Interviewer: The target is the D-galactonate repressor DgoR from Enterobacteriaceae.

Target sequence: MTLNKTDRIVISLGKQIVSGKYVPGSALPAEAELCEEFETSRNIIREVFRSLMAKRLIEMKRYRGAFVAPRNQWNYLDTEVLQWVLENDYDRVLSAR

Starting nanobody, numbered sequentially along the chain: DVQLVESGGGLVQPGGSLRLSCAASGFTLSTYYMGWFRQAPGKEREFIGAIYENSGSTFYAVSVKGRFTISRDNSKNTLYLQMNSLRPEDTAVYYCAAVGPSGSEPDFKVYWGQGTLVTVSS

The two are predicted to dock like this:
């Protein structure tokens, strides 16, 4: 299976959101900062944001950028979102045993 | 009290079949997203698959797709994992999980069962 760069960044940021590195209500780093972090273009980061919005993990706020959505808004019907939520909780509860 | 209890594990030969049950109490199973995980000794946990609360649609990890089927019986408040064409690599403790209830609390809770052991061996 070959993941393109957009997919790899969506997975990375999606898992960071689900794990709480970026908590609901907080801002994600600005596009420019994400471009530096992931060594990529603004077009790729905008594609990543569109994917995260489709998963309902983030909301775009006019003039203020991307913010993590409340957990009850997340699209658990998206297979990746549900899987990440379950994986994160398994690691918190069962792996720590 | 919310509780999940897995059952149906045991010893089975390669190529065999086994059905695991996950009985839910303290909540209505169909209002939760539910899924299965497994963990073999010394290995990382592996997501197996899940079922959506409303549609009953399922999805599966590549390693089990086509061999494993998740279903539920709402009248018995029970989730099932039908495992066919079993391989020694399927040997693990199997856990069911519930997330929810959907569309209600902002901090969804995840509940886990205690696990049931499946051994696939000659």
């Amino acid at each position: 299976m070959t993941l393109n760069k957009t997919d790899r960044i969506v997975i990375s940021l999606g898992k960071q959101i689900v794990s709480g590195k970026y908590v609901p209500g907080s801002a994600l780093p600005a596009e420019a900062e994400l471009c530096e972090e992931f060594e990529t273009s603004r077009n790729i980061i905008r594609e990543v944001f569109r994917s995260l919005m489709a998963k309902r993990l983030i909301e775009m706020k006019r003039y203020r950028g991307a913010f993590v959505a409340p957990r009850n808004q997340w699209n658990y019907l998206d297979t990746e979102v549900l899987q990440w939520v379950l994986e994160n909780d398994y690691d918190r509860v069962l792996s720590a045993r | 009290d919310v509780q999940l209890v897995e059952s149906g594990g045991g010893l089975v030969q390669p190529g065999g079949s086994l059905r695991l049950s996950c009985a839910a109490s303290g909540f209505t199973l169909s209002t939760y997203y539910m899924g299965w995980f497994r963990q073999a000794p010394g290995k990382e946990r592996e997501f197996i698959g899940a079922i959506y609360e409303n549609s009953g649609s399922t999805f599966y990890a590549v390693s089990v797709k086509g061999r494993f089927t998740i279903s539920r019986d709402n009248s018995k408040n029970t989730l099932y994992l039908q495992m066919n064409s079993l391989r020694p690599e399927d040997t693990a403790v199997y856990y069911c999980a519930a997330v929810g209830p959907s569309g209600s609390e902002p901090d969804f809770k995840v509940y886990w069962g205690q696990g049931t052991l499946v051994t696939v061996s000659s």

Designer: All structures and binding outcomes here are computed predictions, not measurements.

Interviewer: The first mutant is p.Tyr33His/p.Phe108Pro. The binder's Tyr33, in CDR1, touches target Tyr76 and Leu82, and its Phe108, in CDR3, also touches Tyr76. Would these swaps make it a poorer binder?

Designer: No, a better one is predicted, and it becomes the working design. His33 keeps only target Leu82, while Pro108 still meets Tyr76. Proline may steady the loop, but neither swap can take the credit alone.

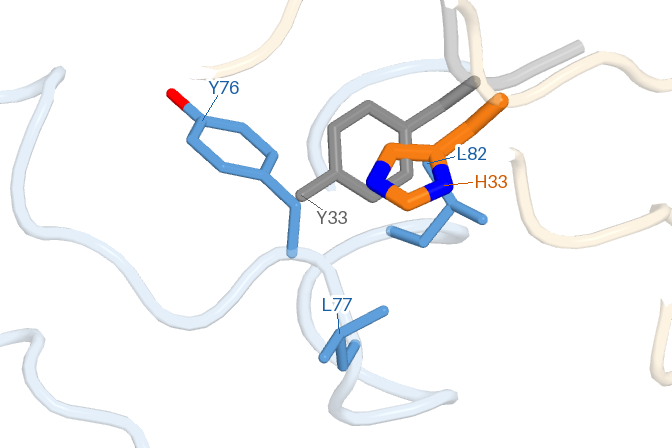
The p.Tyr33His swap, with the old side chain gray, the new one orange, and target Tyr76, Leu77 and Leu82 blue. The close-ups each come from a single predicted structure, whose polar contacts are dashed; the text counts only contacts that most of the models share.

Interviewer: Binder Tyr52, in CDR2, rests against target Leu77, Thr79 and Leu82 and hydrogen-bonds to the backbone of the first two. Is binding better with p.Tyr52Asp?

Designer: No, it is predicted to be far worse. The aspartate cannot be placed reliably. A short, charged side chain is probably a poor substitute for a ring on this largely nonpolar patch.

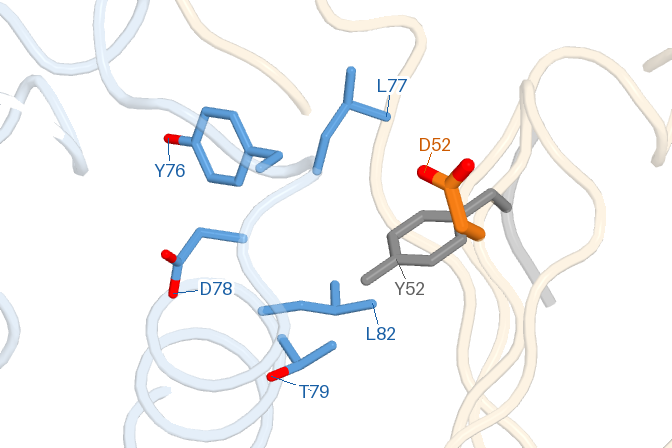
The p.Tyr52Asp swap beside target Tyr76, Leu77, Asp78, Thr79 and Leu82.

Interviewer: Binder Phe59, also in CDR2, contacts target Thr79 and Leu82. True or false: p.Phe59Ala strengthens binding.

Designer: False; predicted binding gets much weaker. Alanine reaches only Thr79, and binder Tyr52 loses its backbone hydrogen bonds, though it gains another bond to Thr79. The ring likely both covers Leu82 and helps position Tyr52.

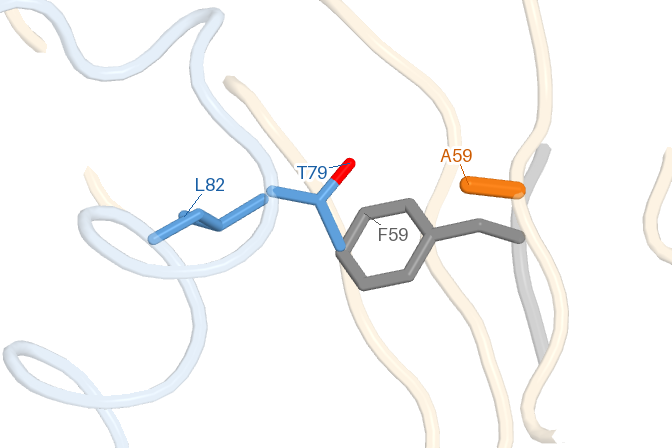
The p.Phe59Ala swap with target Thr79 and Leu82.

Interviewer: Binder Pro101, in CDR3, has no lasting contact with the target. Suppose p.Pro101Val were present. Would binding suffer?

Designer: No, it is predicted to improve, and the swap joins the working design. Val101 lies against target Tyr76, and the backbones of binder Gly103 and Glu105 now hydrogen-bond to target Asn72. Valine seems to add nonpolar contact while letting the loop settle closer.

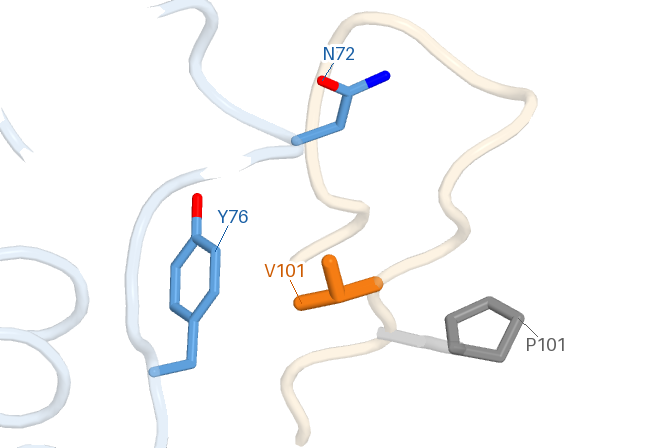
The p.Pro101Val swap near target Asn72 and Tyr76.

Interviewer: Binder His33 touches only target Leu82. Does the nanobody bind better with p.His33Phe?

Designer: No, the prediction is worse, so histidine stays. Phenylalanine reaches target Tyr76, Leu77 and Leu82, but binder Val99 loses Leu82 and binder Trp112 loses target Leu86. In these surroundings, the larger ring may cost its neighbours more than it adds.

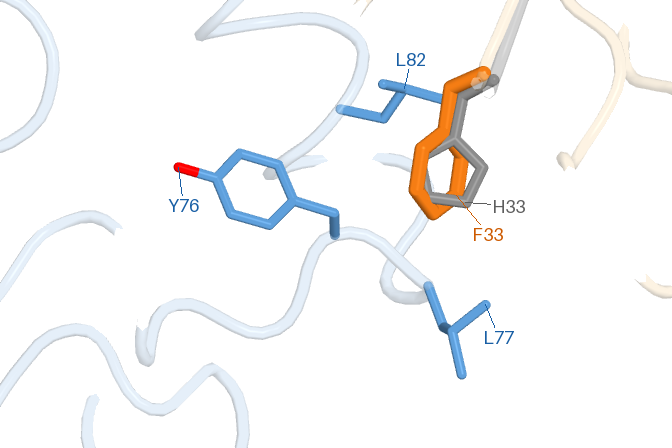
The p.His33Phe swap with target Tyr76, Leu77 and Leu82.

Interviewer: Binder Val110, in CDR3, sits against target Asp89. True or false: p.Val110Asn tightens binding.

Designer: False; computed binding is far weaker. Asparagine still meets Asp89, but binder Glu105 loses its bond to target Asn72, and binder Pro108 leaves target Tyr76. Valine's branched, nonpolar shape may help hold the loop in place.

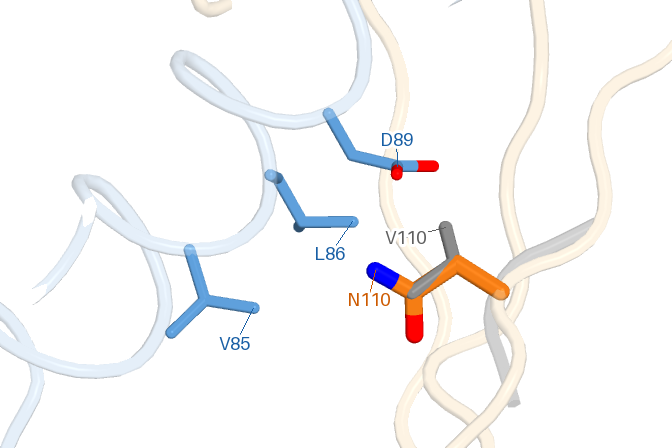
The p.Val110Asn swap beside target Val85, Leu86 and Asp89.

Interviewer: Binder Val99, in CDR3, contacts Leu82 and Leu86 on a target helix. Would p.Val99Leu make a poorer binder?

Designer: No, a better one by prediction, so it enters the working design. Leu99 touches target Tyr76 and Val85 instead, while binder Val110 picks up Leu86 and binder Trp112 lets it go. The longer side chain probably fits this hydrophobic surface more comfortably.

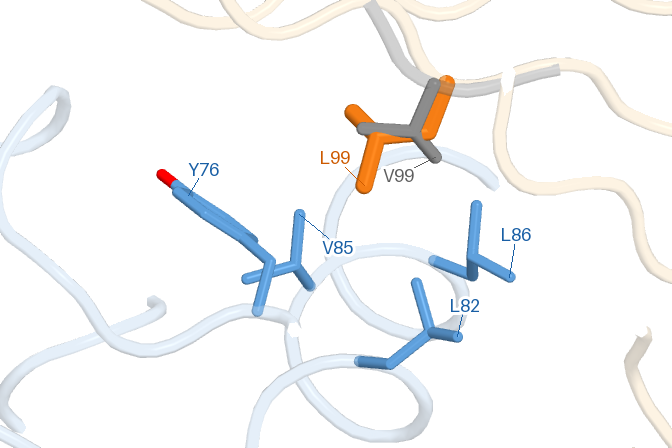
The p.Val99Leu swap among target Tyr76, Leu82, Val85 and Leu86.

Interviewer: Binder Glu53 and Asn54, in CDR2, make no consistent target contact. Is binding better with p.Glu53Ala/p.Asn54Ile?

Designer: No, it is predicted to be about the same, and the pair is not kept. Neither new residue engages the target, which likely explains the indifference, although binder Gly103 loses its bond to target Asn72.

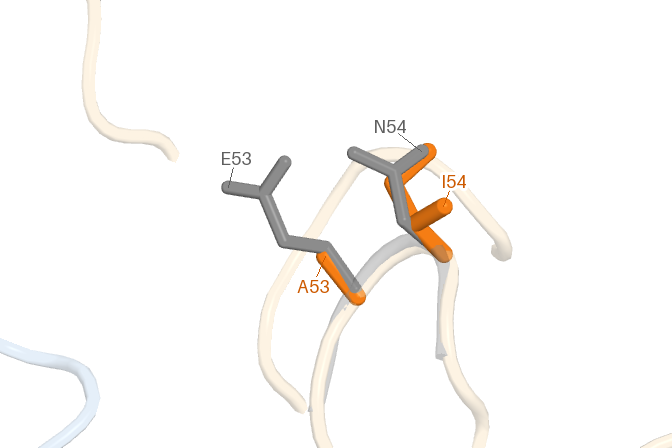
The p.Glu53Ala/p.Asn54Ile swaps, with no target residue near enough to draw.

Interviewer: Binder Gly35, in CDR1, also lacks a stable target contact. True or false: p.Gly35Ile strengthens binding.

Designer: False; modelled binding falls sharply. Isoleucine reaches target Leu82 and Leu86, but binder His33 loses Leu82, and binder Phe37 loses target Glu87 and Tyr90. Glycine apparently leaves room that the surrounding side chains need.

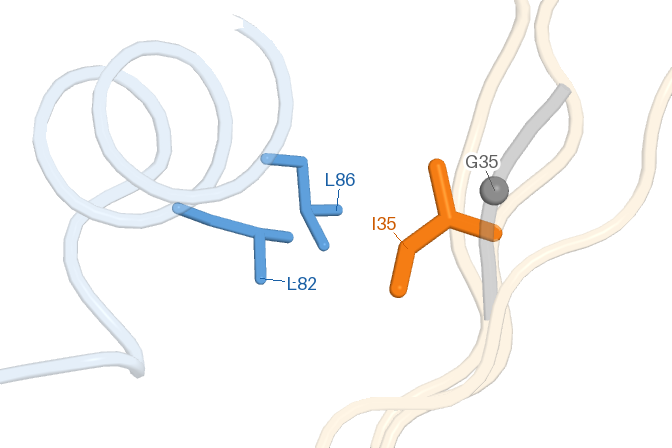
The p.Gly35Ile swap with target Leu82 and Leu86.

Interviewer: Binder His33 still touches only target Leu82. Suppose p.His33Phe were made in the current working design. Would it bind more poorly?

Designer: No, this time it is predicted to bind better, and the swap is kept. Phe33 again spans target Tyr76, Leu77 and Leu82, while binder Pro108 shifts from Tyr76 to target Asn72. Only p.Val99Leu separates this mutant from the earlier phenylalanine one, so leucine probably arranges the shared patch in a way that accommodates the ring.

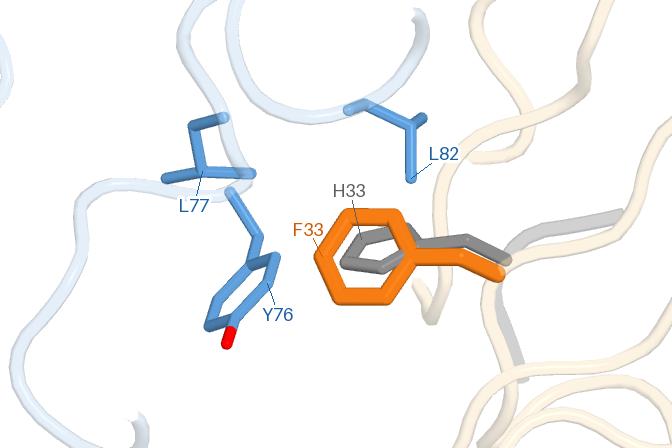
The p.His33Phe swap beside target Tyr76, Leu77 and Leu82.

Interviewer: Binder Tyr52 now touches target Leu77 and Leu82 and bonds to the Leu77 backbone, while binder Val110 touches target Leu86 and Asp89. Does p.Tyr52Ile/p.Val110Leu improve binding?

Designer: No, the prediction is far worse. Ile52 only grazes target Tyr76, Leu77 and Leu82, without the hydrogen bond, and Leu110 keeps just Asp89. Being hydrophobic seems insufficient without the shape to match, though either swap could be responsible.

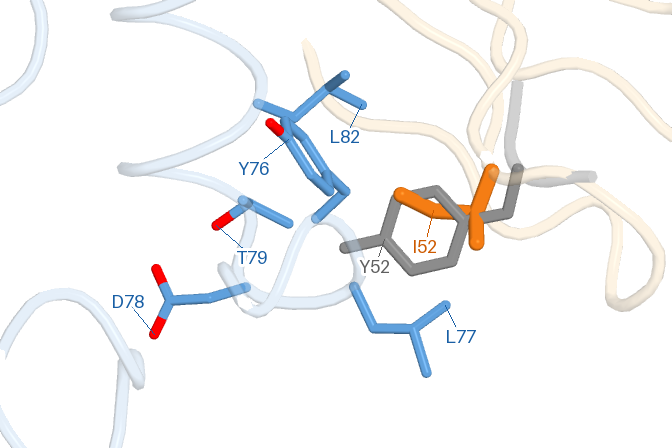
The p.Tyr52Ile swap with target Tyr76, Leu77, Asp78, Thr79 and Leu82.

Interviewer: Binder Val101 leans on target Tyr76. True or false: p.Val101Ala strengthens binding.

Designer: False; binding is expected to weaken. Alanine holds no lasting contact, and binder Gly103 loses its bond to target Asn72. This suggests that valine contributes through its own bulk, beyond merely replacing proline.

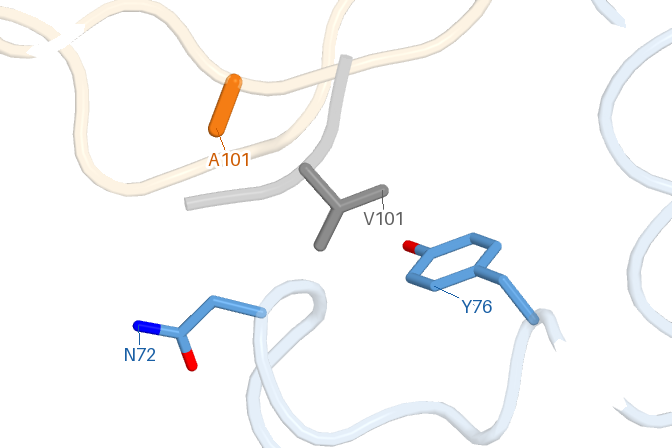
The p.Val101Ala swap near target Asn72 and Tyr76.

Interviewer: In the binder's CDR3, Asp107 forms a salt bridge with target Arg71, and Val110 meets target Leu86 and Asp89. Would p.Asp107Pro/p.Val110Ser give a poorer binder?

Designer: Yes, a much poorer one is predicted. Pro107 merely brushes Arg71, and Ser110 hydrogen-bonds to Asp89 but gives up Leu86. The new bond probably cannot repay the lost charge pairing and nonpolar contact, though the swaps' effects cannot be separated.

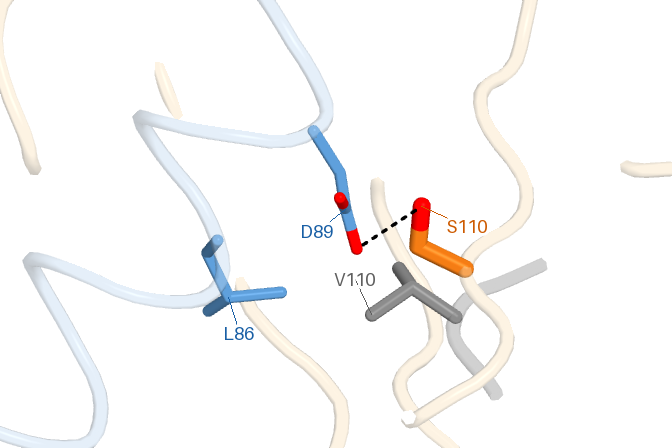
The p.Val110Ser swap with target Leu86 and Asp89.

Interviewer: Binder Pro108 nestles against target Arg71 and Asn72. Does the nanobody bind better with p.Pro108Phe, which restores the starting residue?

Designer: No, far worse in the prediction. Phenylalanine touches both residues plus target Tyr76, yet binder Gly103 and Glu105 lose their bonds to Asn72, and binder Asp107 loses its salt bridge. Proline likely maintains the loop shape that those interactions need.

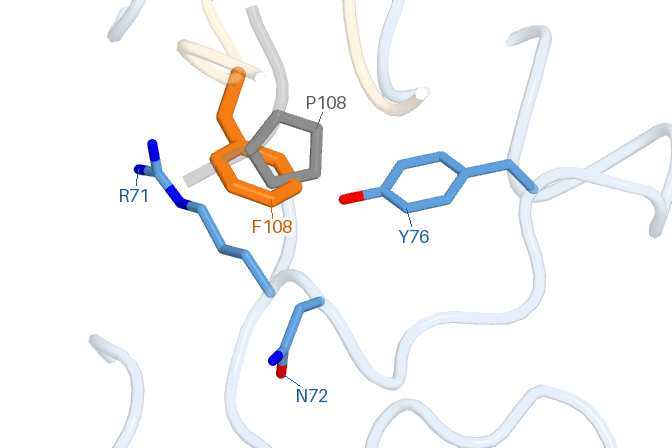
The p.Pro108Phe swap beside target Arg71, Asn72 and Tyr76.

Interviewer: Binder Gly103, in CDR3, bonds through its backbone to target Asn72, and binder Val110 contacts target Leu86 and Asp89. True or false: p.Gly103Arg/p.Val110Gln strengthens binding.

Designer: False; predicted binding is much weaker. Arg103 keeps the bond but brings its positive charge near target Arg56. Gln110 trades valine's contacts for a hydrogen bond to the Leu86 backbone, and binder Phe37 and Gln39 lose target Tyr90. Repulsion, disturbed packing or both may be to blame.

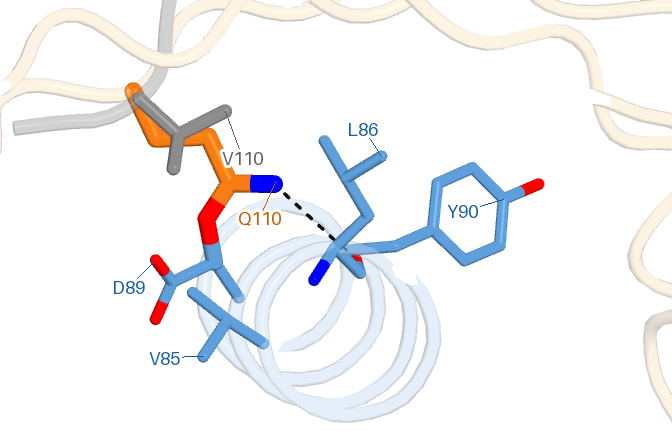
The p.Val110Gln swap with target Val85, Leu86, Asp89 and Tyr90.

Interviewer: Binder Phe59 covers target Thr79 and Leu82, and binder Asp107 pairs with target Arg71. Suppose p.Phe59Ala/p.Asp107Gln were present. Would binding be poorer?

Designer: Yes, far poorer as computed. Ala59 retains only Thr79, and neutral Gln107 hardly reaches Arg71. Since p.Phe59Ala alone is very costly in an earlier working design, this mutant says little about the salt bridge's own worth.

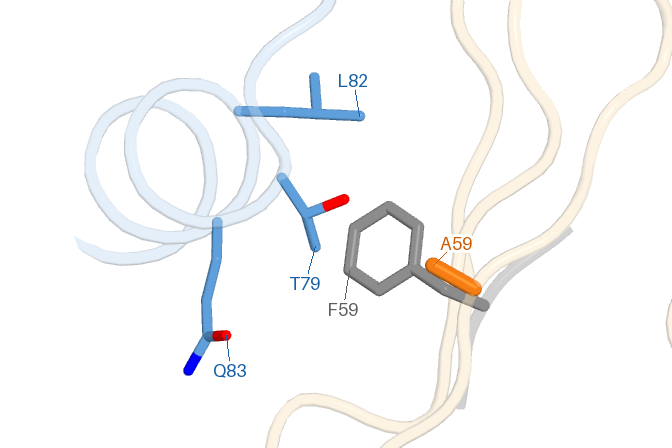
The p.Phe59Ala swap near target Thr79, Leu82 and Gln83.

Interviewer: Binder Gly103 offers target Asn72 a backbone hydrogen bond. Is binding better with p.Gly103Gln?

Designer: No, the prediction is about the same, so glycine stays. Glutamine makes the same bond, presumably because a backbone interaction asks little of the side chain.

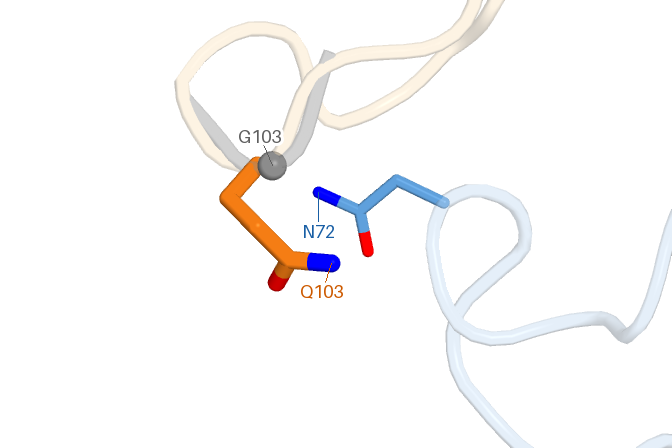
The p.Gly103Gln swap beside target Asn72.

Interviewer: Binder Pro108 contacts target Arg71 and Asn72. True or false: p.Pro108Ala improves binding.

Designer: False; modelled binding weakens greatly. Alanine only skims target Tyr76, and binder Gly103 and Glu105 both lose their bonds to Asn72. A small residue loses these just as a large one does, which points to proline's backbone constraint.

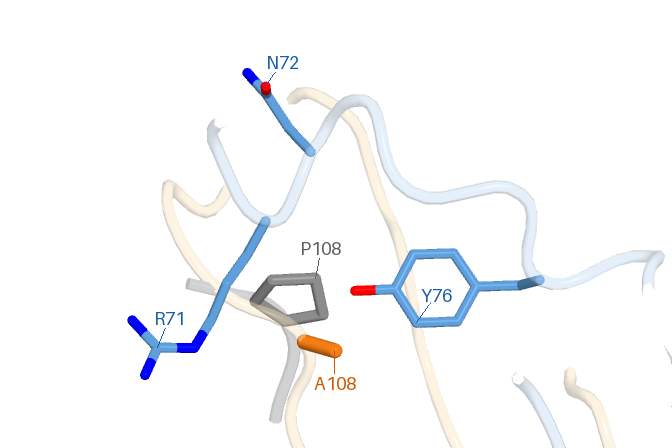
The p.Pro108Ala swap with target Arg71, Asn72 and Tyr76.

Interviewer: Suppose p.Pro108Lys replaced that same proline against target Arg71 and Asn72. Would the nanobody become a poorer binder?

Designer: Yes, a far poorer one is predicted. Lysine has no dependable modelled position, so contacts cannot explain the result. Losing proline's rigidity is a plausible cause, perhaps compounded by a positive charge near Arg71.

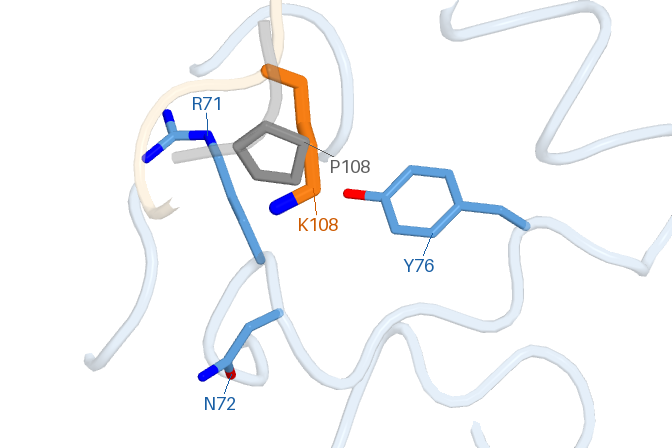
The p.Pro108Lys swap near target Arg71, Asn72 and Tyr76.

Interviewer: Which design comes out best overall?

Designer: The working design carrying p.Tyr33Phe/p.Val99Leu/p.Pro101Val/p.Phe108Pro, which is predicted to bind far better than the start, with a confidently modelled interface.

Its sequence is: DVQLVESGGGLVQPGGSLRLSCAASGFTLSTYFMGWFRQAPGKEREFIGAIYENSGSTFYAVSVKGRFTISRDNSKNTLYLQMNSLRPEDTAVYYCAALGVSGSEPDPKVYWGQGTLVTVSS

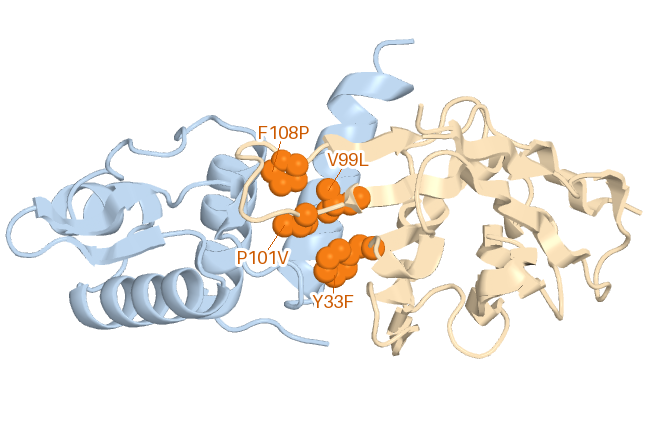
The whole final complex, with the target pale blue, the binder pale orange and side chains that differ from the start as orange spheres.

Interviewer: What does this target want from a binder?

Designer: The predictions favor well-fitted hydrophobic cover for target Tyr76, Leu77, Leu82 and Leu86. On the binder, that means aromatic Phe33, Tyr52 and Phe59, with Tyr52 also bonding to the target backbone, and aliphatic Leu99, Val101 and Val110. Phe33 is favored alongside Leu99 but not Val99.

They also favor binder Pro108, which appears to shape CDR3 so that its backbone bonds to target Asn72 and its Asp107 pairs with target Arg71. The binder's framework residues Phe37, Gln39, Arg45, Phe47, Tyr95 and Trp112 meet the helical target surface from Gln83 to Leu94, though no mutant tests them directly.

On the binder, the predictions argue against filling the space at Gly35, removing the rings at 52 or 59, shrinking Val101, replacing Pro108 or making position 110 polar. Positions 53 and 54 look tolerant, and 103 accepts glutamine. A swap is best judged by the whole interface, because a side chain can gain contacts while its neighbours lose theirs.